# Editing an antibody Fv against a YacL family protein

The target was a YacL family protein from Pasteurella skyensis, or possibly one domain of it.

Target sequence: MEYQFTRTALGMIAKCSMEHEAFAYWINNELEGTSDLTLILNKVAECKKVYPSPFEWSLKGKEYSLYIENDEVTVKANNLAATNIEKEQLEEGFDFYTQESFAICGIDDFEQFLLAYQSF

Starting Fv, numbered sequentially along its heavy (H:) and light (L:) chains: VH: EVQLVESGGDLVKPGGSLKLSCAASRFPLREYQMSWVRQTPDKRLEWVATISILGSSTYYPDSVKGRFTISRDNAKNTLYLQMSSLRSEDTAMYYCARDEFFLMDYWGQGTSVTVSS VL: DVVMTQTPLSLPVSLGDQASISCRSSQSLLNYNGKNLLHWYLQKPGQSPKVLMYKASNRFSGVSDRFSGSGSGTDFTLKISRVEAEDLGVYFCSQYYTNPVTFGAGTKLELK

A model of the two together, with the target as the first chain:
Amino acid sequence: MEYQFTRTALGMIAKCSMEHEAFAYWINNELEGTSDLTLILNKVAECKKVYPSPFEWSLKGKEYSLYIENDEVTVKANNLAATNIEKEQLEEGFDFYTQESFAICGIDDFEQFLLAYQSF
Amino acid sequence: EVQLVESGGDLVKPGGSLKLSCAASRFPLREYQMSWVRQTPDKRLEWVATISILGSSTYYPDSVKGRFTISRDNAKNTLYLQMSSLRSEDTAMYYCARDEFFLMDYWGQGTSVTVSS
Amino acid sequence: DVVMTQTPLSLPVSLGDQASISCRSSQSLLNYNGKNLLHWYLQKPGQSPKVLMYKASNRFSGVSDRFSGSGSGTDFTLKISRVEAEDLGVYFCSQYYTNPVTFGAGTKLELK
């Protein structure tokens, strides 16, 4: 998972690599202050402590929601209309990938992303 | 509508091997955890295998661990179950299921596996 | 392994009846977040199973409000307020509190 942070006059902006763009959209628009970041980092730590027992936790945002499920972390758009692909749109066997609506990474990569965001 | 189609079920002898396939359509496999669940002749449901969305983790009950391997090919939108050292108690209808963290929200029609001498 | 015990195994009903199906686990399914890690499935005759309820009390998308789930810890109940012909089949509960995932033996809802 690759990312860059830029400080602008309007605040900090994250950009992620093509497969992880939804993480950038989520952190730019849904993360409200240091309290949310601290909560999420605490949940990552809790998940690692209970492994290999099942762990699930989610944080619903306005447009994007975050899911921690064992050792994998997912961001999904709350409006999944972009994931409801018509049959005729799929007839050529194209990848069903929706870069702006969905992203996933390992929990260690996600933790490093959050720590990098926190320290920037 | 989500569609899952299993194939590869057959009659095999004890100790034999078999590879099941599950073709997914109308949803991107790469966004979902996937599972195999079997229904034995007495109609009981038994969980068989789960593969995480990234494939970073696989999960099996002790009854099949070491004999069965779940795998996925996201480019082909296909899930697999490699079965080896088959036993008579592995006789079942094998369902492929889309999985929301152990909620099997869509199931295929199943493929039948019979292990008999 | 967590044993899931369903009662009754067979439940004869008339259309329009209220029905109640029990699922008991050998250990608590309540996680540290206060959620019960139990699901309900329905397998209609000649069909594969379909999800009905998740986390004990939540109806899956498209499931009639005639279905309700209740209970916590070890004792869970699925209720159908007015049985319709489309409700007939075998009801399974499942737990995912710990691996392996396990299912109850099923409750067959059938006409008298």
């Amino acid at each position: 998972m690759e990312y860059q942070f830029t400080r602008t006059a309007l605040g900090m902006i994250a950009k992620c690599s093509m497969e992880h763009e939804a993480f950038a959209y989520w952190i730019n628009n849904e993360l409200e202050g240091t309290s949310d970041l601290t909560l999420i980092l605490n949940k990552v730590a809790e998940c690692k402590k209970v492994y290999p027992s099942p762990f699930e936790w989610s944080l619903k945002g306005k447009e994007y929601s975050l899911y921690i499920e064992n050792d994998e972390v997912t961001v999904k758009a709350n409006n999944l209309a972009a994931t409801n692909i018509e049959k005729e749109q799929l007839e050529e066997g194209f990848d069903f990938y929706t870069q702006e609506s969905f992203a996933i990474c390992g929990i260690d990569d996600f933790e490093q992303f959050l720590l990098a965001y926190q320290s920037f | 509508e989500v569609q899952l189609v299993e194939s590869g079920g057959d009659l095999v002898k004890p100790g034999g091997s078999l590879k099941l396939s599950c073709a997914a359509s109308r949803f991107p496999l790469r966004e979902y955890q996937m599972s195999w669940v079997r229904q034995t002749p007495d109609k009981r449901l038994e969980w068989v295998a789960t593969i995480s969305i990234l494939g970073s983790s696989t999960y099996y009950p002790d009854s099949v661990k070491g004999r069965f391997t779940i795998s996925r090919d996201n480019a082909k939108n296909t899930l697999y179950l490699q079965m080896s050292s088959l036993r008579s108690e592995d006789t079942a209808m094998y369902y492929c299921a889309r999985d929301e963290f152990f909620l099997m929200d869509y199931w295929g029609q199943g493929t039948s596996v019979t292990v008999s001498s | 392994d967590v044993v899931m015990t369903q009662t009754p195994l067979s439940l004869p009903v008339s259309l329009g009846d209220q029905a109640s199906i029990s699922c008991r686990s050998s250990q608590s399914l309540l996680n540290y977040n206060g959620k019960n890690l139990l699901h309900w499935y329905l397998q209609k005759p000649g069909q594969s199973p379909k999800v009905l309820m998740y986390k004990a009390s939540n109806r899956f998308s498209g499931v009639s409000d005639r279905f309700s789930g209740s209970g916590s810890g070890t004792d869970f109940t699925l209720k159908i307020s007015r049985v319709e012909a489309e409700d007939l089949g075998v009801y399974f509960c499942s737990q995912y509190y710990t691996n392996p995932v396990t299912f109850g033996a099923g409750t067959k809802l059938e006409l008298k």

Every structure and binding effect described here came from computation, not experiment.

## Variant 1: H:P28T, L:N33I, L:K55Y

Modeling suggested that, with H:P28T, L:N33I and L:K55Y, the binder lost much of its affinity. In the starting design, L:Lys55 in CDR-L2 formed a salt bridge with target Glu56, while H:Pro28 grazed target Phe96 and L:Asn33 grazed target Lys43 and Glu56. The variant could not be placed reliably. Tyrosine lacks lysine's positive charge, a plausible cost, but the edits could not be separated.

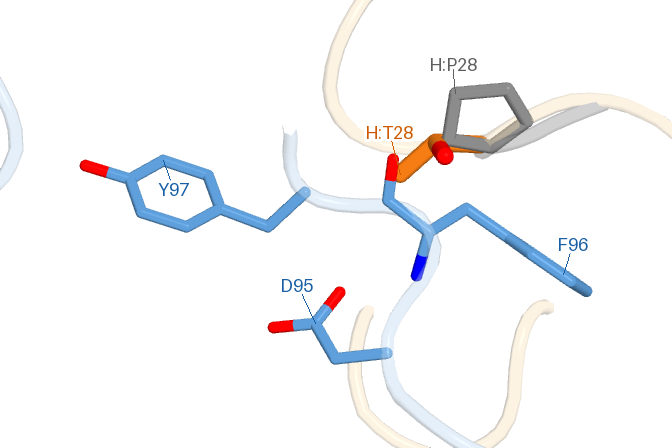
H:P28T laid onto the earlier pose, with the old side chain gray, the new one orange and target Asp95, Phe96 and Tyr97 blue. Each close-up shows one of several predicted models, with close polar atoms joined by dashes; the text counts only contacts that most of the models share.

## Variant 2: H:F101V, L:L37F

The pair H:F101V and L:L37F was predicted to fall far short of the best design so far, still the starting Fv. H:Phe101 in CDR-H3 had lain against target Pro54, Phe55, Glu56, Glu69 and Asn70, whereas L:Leu37 only brushed Glu56. No dependable pose emerged. Valine may have been too short to span that surface, though the bulkier L:Phe37 could also have interfered.

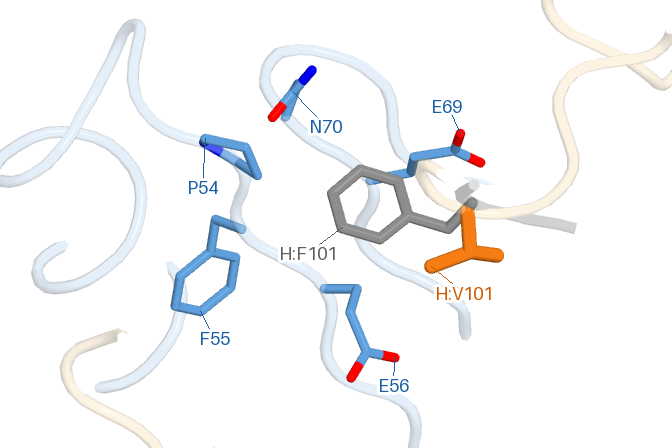
H:F101V beside target Pro54, Phe55, Glu56, Glu69 and Asn70.

## Variant 3: H:L54R, L:N99Y

Versus the best design so far, H:L54R with L:N99Y was predicted to bind far better. In CDR-H2, H:Arg54 kept leucine's backbone hydrogen bond to target Glu72 and its packing on Glu72, Ile104 and Cys105, and added a salt bridge to Glu72. Arginine suits such a site because its long stem can pack while its tip pairs with an acid. In CDR-L3, L:Tyr99 rested on target Pro54, where asparagine had made no lasting contact. The pose also shifted, so neither edit could claim the gain alone. Both were carried forward.

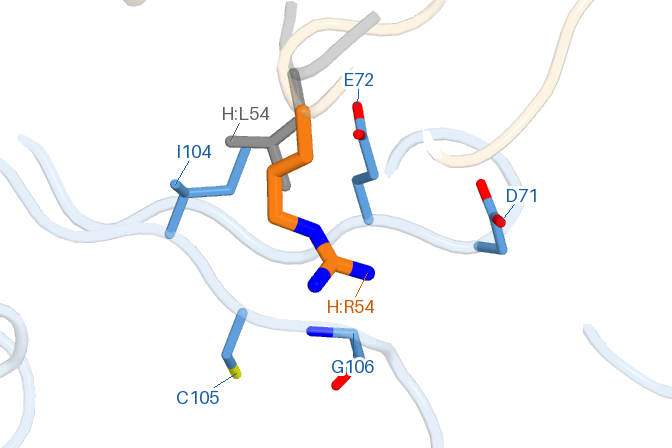
H:L54R with target Asp71, Glu72, Ile104 and Cys105.

## Variant 4: H:P28R, H:S57I, L:S61K

In the model, H:P28R, H:S57I and L:S61K together lowered affinity and were dropped. H:Ser57 in CDR-H2 had hydrogen-bonded to target Asp71, but isoleucine could only rest against it. Replacing a hydroxyl with hydrocarbon beside a carboxylate was a likely cost. H:Arg28 packed on target Leu90 as proline had, and L:61 stayed out of contact. H:Glu31 also lost its packing on target Tyr97.

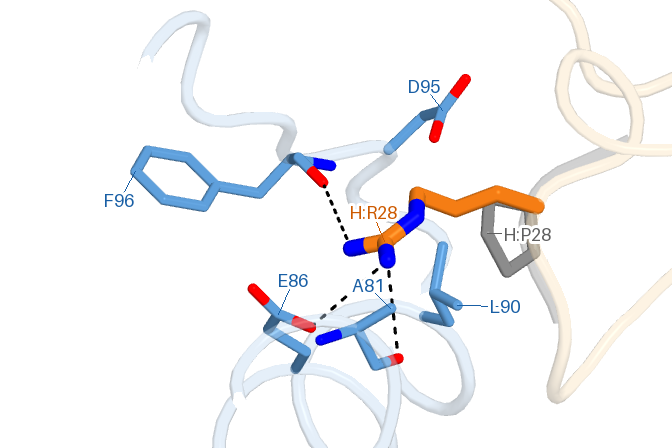
H:P28R near target Leu90, Asp95 and Phe96, with the old binder laid onto the new pose.

## Variant 5: H:Y32G, L:Y97L

The combination of H:Y32G and L:Y97L underperformed the best design so far in predicted binding. H:32 had no steady target contact before or after, and L:97 only skimmed target Pro54 either way. Elsewhere, H:Pro28 gained packing on target Phe96 and H:Glu31 lost it on target Phe102. The edited residues' contacts did not explain the loss, though glycine might have loosened CDR-H1.

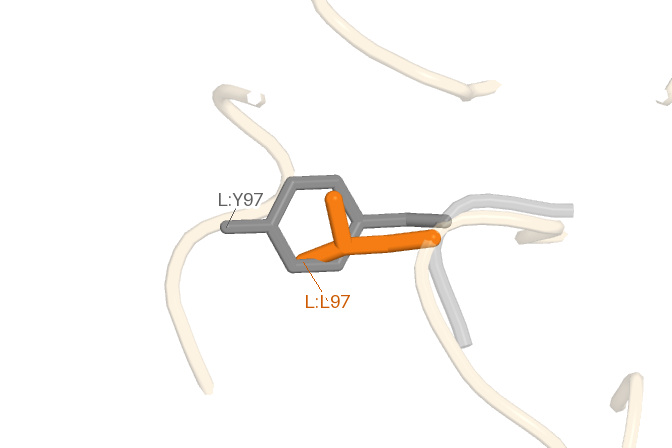
L:Y97L, with no target residue close enough to be drawn.

## Variant 6: H:E100T, L:S61D

Compared with the best design so far, H:E100T with L:S61D was expected to bind far worse. Neither original residue held the target; afterward, H:Thr100 in CDR-H3 just reached target Glu69 and L:Asp61 made no lasting contact. Yet the pose moved, and H:Arg30 lost its salt bridge with target Asp95, suggesting an indirect effect.

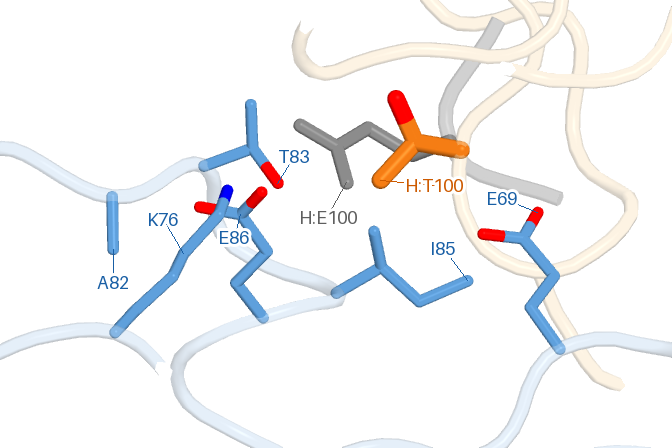
H:E100T near target Glu69, Lys76 and Glu86.

## Variant 7: H:R54Y, H:S56K

Modeling indicated a large loss of affinity upon H:R54Y and H:S56K. H:Tyr54 kept the backbone hydrogen bond to target Glu72 and packed on Glu72 and Ile104, but lost the salt bridge and the Cys105 contact. H:Lys56, like the serine before it, only brushed target Asp71 and Glu72, now grazing Gly106 too. A nearby positive charge apparently did not substitute for a well-placed one, and new packing of H:Pro28 on target Phe96 did not compensate.

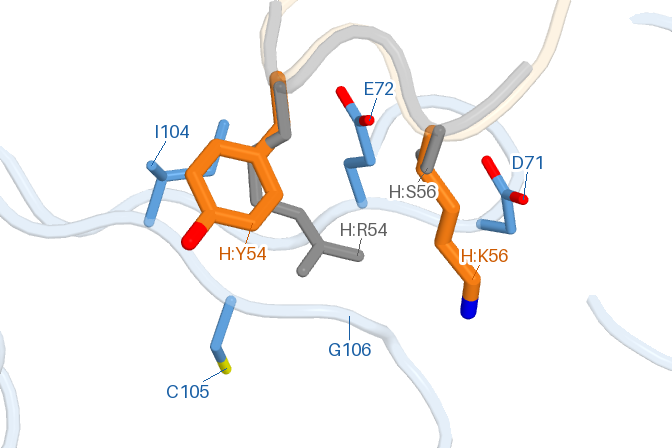
H:R54Y and H:S56K beside target Asp71, Glu72, Ile104, Cys105 and Gly106.

## Variant 8: H:S52W, H:S57V

The edits H:S52W and H:S57V ranked far below the best design so far in predicted binding. H:Ser52 had lightly touched target Glu72, and H:Ser57 had hydrogen-bonded to Asp71. The variant's pose was too uncertain to read. Tryptophan may have crowded this acidic turn, and valine, like isoleucine earlier, had no hydroxyl to offer Asp71.

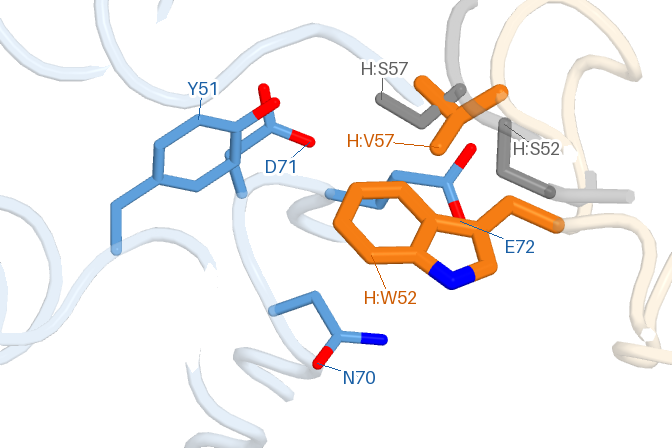
H:S52W and H:S57V near target Tyr51, Asn70, Asp71 and Glu72.

## Variant 9: H:F101R

Versus the best design so far, H:F101R alone was predicted to bind better, and it was kept. By this stage H:Phe101 packed on target Glu56 and Glu69. Arginine retained both contacts, reached Tyr67 and added a backbone hydrogen bond to Glu69, although H:Tyr59 lost its hydrogen bond to target Asn70. A long, positive side chain probably suited a site flanked by two glutamates.

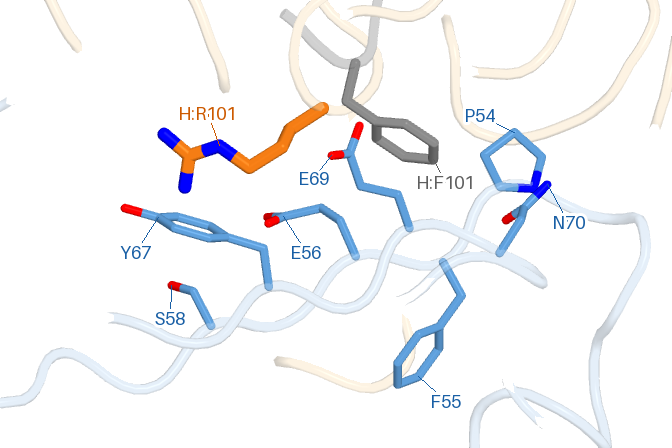
H:F101R with target Glu56, Tyr67, Glu69 and Asn70.

## Variant 10: H:R30F, H:Q33W, H:S52N

Modeling suggested that the binder gained affinity upon H:R30F, H:Q33W and H:S52N. In CDR-H1, H:Arg30 had been only grazing target Asp95 and Phe102, whereas phenylalanine settled against Phe94, Tyr97, Thr98 and Phe102, a largely aromatic patch suited to a ring. H:Gln33 had made no steady contact, but tryptophan packed on target Glu69 and Asn70 and hydrogen-bonded to Glu72. H:Asn52 kept serine's hydrogen bond to Glu72, packed against it and added a bond to Asp71.

H:Tyr59 traded a hydrogen bond to target Tyr51 for one to Asn70, and H:Ile53 stopped packing on Glu72. All three edits were carried forward, their separate contributions unknown.

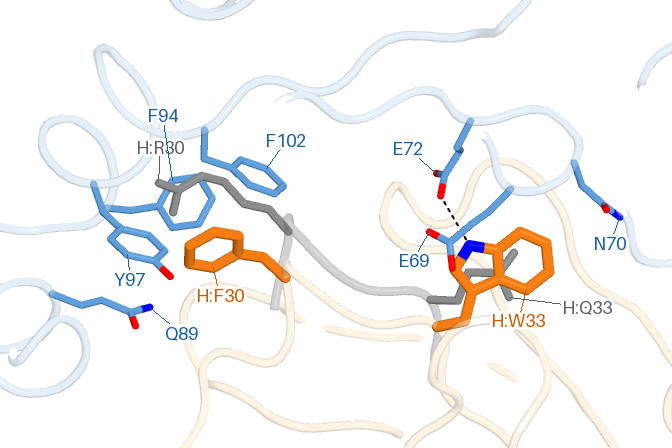
H:R30F and H:Q33W with target Glu69, Asn70, Glu72, Phe94, Tyr97 and Phe102.

## Variant 11: L:Y96K, L:Y99F

The pair L:Y96K and L:Y99F was computed to trail the best design so far by a wide margin. Both CDR-L3 tyrosines had packed on target Pro54. Lysine scarcely touched it, and phenylalanine only brushed Pro52. The pose shifted, bringing new contacts that included a salt bridge from H:Arg101 to target Glu69, but breaking others, such as H:Tyr59's bond to Asn70. Aromatic rings stack well on proline, so losing that arrangement may have unseated the binder.

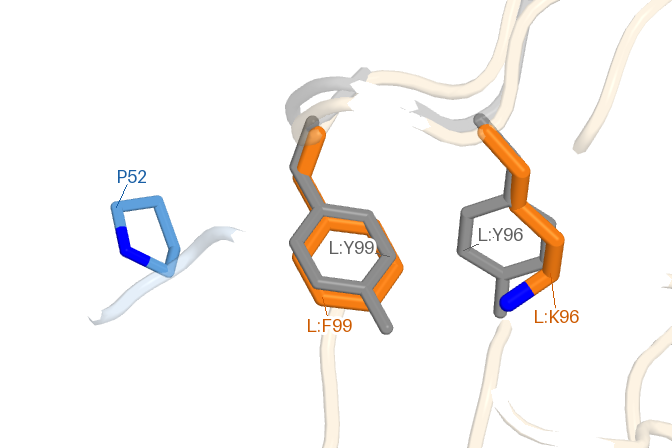
L:Y99F and L:Y96K near target Pro52, with the old binder laid onto the new pose.

## Variant 12: H:Y59N, H:R101F, L:Y97D

Against the best design so far, H:Y59N, H:R101F and L:Y97D were predicted to bind far worse. H:Phe101 preserved arginine's packing and backbone hydrogen bond, but not the salt bridge it had by then formed with target Glu56, consistent with variant 9's preference for arginine. The shorter H:Asn59 lost the bond to target Asn70, while L:97 still only skimmed Ser53 and Pro54. H:Arg54's packing on target Cys105 and H:Ser57's bond to Asp71 also disappeared.

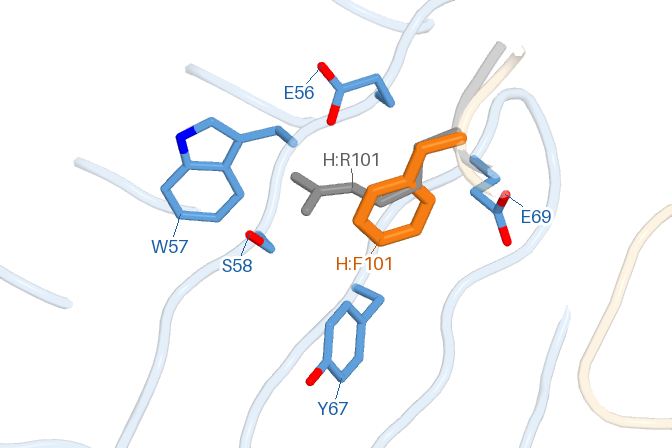
H:R101F beside target Glu56, Tyr67 and Glu69.

## Variant 13: H:F27L, L:Y32H, L:Y99A

With H:F27L, L:Y32H and L:Y99A, modeled affinity fell sharply, and no reliable pose was found. Of the replaced residues, only L:Tyr99 had steadily contacted the target, at Pro54. Removing its ring was the most direct explanation, although the other edits could have altered their loops.

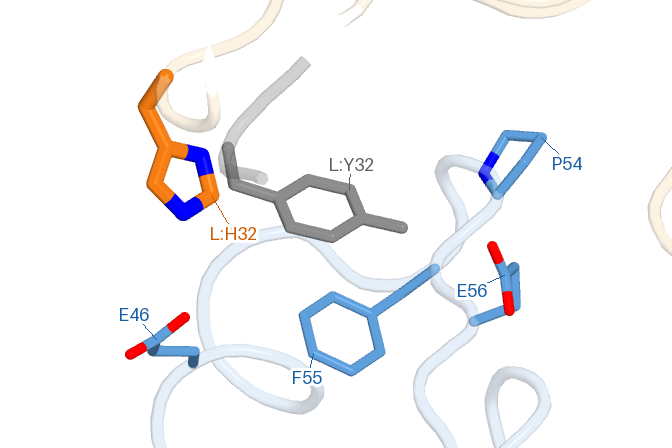
L:Y32H laid onto the earlier pose, near target Glu46, Pro54, Phe55 and Glu56.

## Variant 14: H:F27N, H:Y59Q, L:Y32I

The set H:F27N, H:Y59Q and L:Y32I roughly matched the best design so far in predicted binding and was not adopted. H:27 remained out of contact. H:Gln59 gave up the bond to target Asn70 and merely grazed Pro52, and the H:Arg54–Cys105 and H:Ser57–Asp71 contacts lapsed. In CDR-L1, however, L:Ile32 packed on target Glu46 and Phe55, where tyrosine had no steady contact, and H:Phe102 gained packing on target Glu69. Gains may have offset losses, and H:Tyr59 was apparently not indispensable.

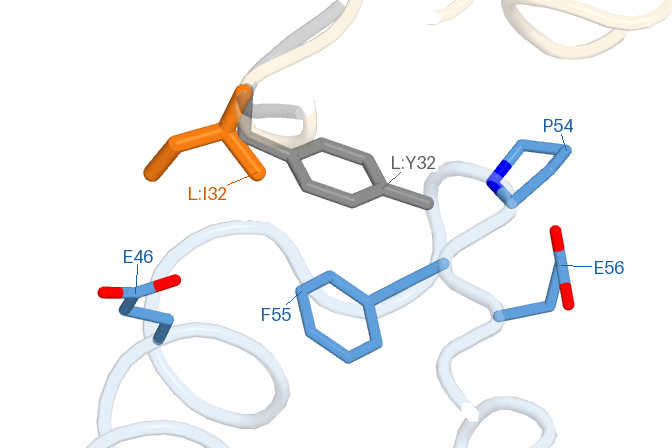
L:Y32I with target Glu46, Pro54, Phe55 and Glu56.

## The resulting design

Variant 10 was the best overall, carrying H:R30F, H:Q33W, H:S52N, H:L54R, H:F101R and L:N99Y. It had a confidently modeled interface and was predicted to bind far better than the starting Fv.

Final sequence: VH: EVQLVESGGDLVKPGGSLKLSCAASRFPLFEYWMSWVRQTPDKRLEWVATINIRGSSTYYPDSVKGRFTISRDNAKNTLYLQMSSLRSEDTAMYYCARDERFLMDYWGQGTSVTVSS VL: DVVMTQTPLSLPVSLGDQASISCRSSQSLLNYNGKNLLHWYLQKPGQSPKVLMYKASNRFSGVSDRFSGSGSGTDFTLKISRVEAEDLGVYFCSQYYTYPVTFGAGTKLELK

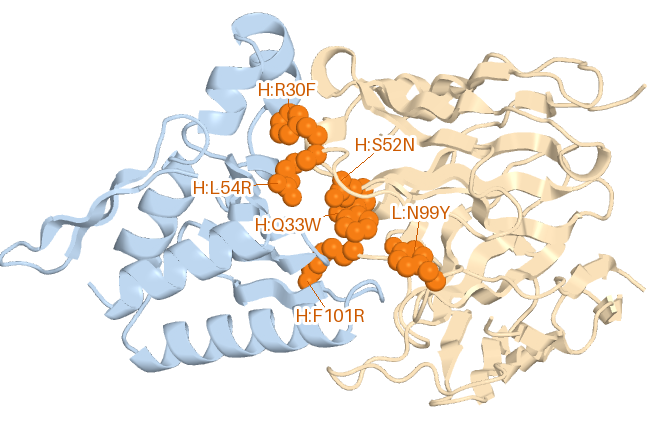
The final complex, with the target pale blue, the binder pale orange and side chains that differ from the start shown as orange spheres.

## What this target wants from a binder

The predictions favored positive charges placed directly against the target's glutamates: H:Arg54 at Glu72, and H:Arg101 and L:Lys55 at Glu56. Only the preference for H:Arg101 was established by a single edit. Around target Asn70, Asp71 and Glu72, they favored hydrogen-bonding side chains, namely the compact H:Asn52 and H:Ser57 alongside H:Trp33 and the more replaceable H:Tyr59.

Aromatic rings suited the less polar surfaces, with H:Phe30 on the target's Phe94–Tyr97–Phe102 patch and L:Tyr96, L:Tyr99 and H:Phe102 on target Pro54. The unedited H:Ile53 packed on target Ile104, and H:Glu31 paired with target Lys76.

The predictions disfavored variants that put hydrophobic residues at H:52 and H:57, removed the charges facing Glu56 or Glu72, shrank H:101, or disturbed the tyrosines on Pro54. They also counseled care at positions with little or no contact, since editing those alone could weaken predicted binding.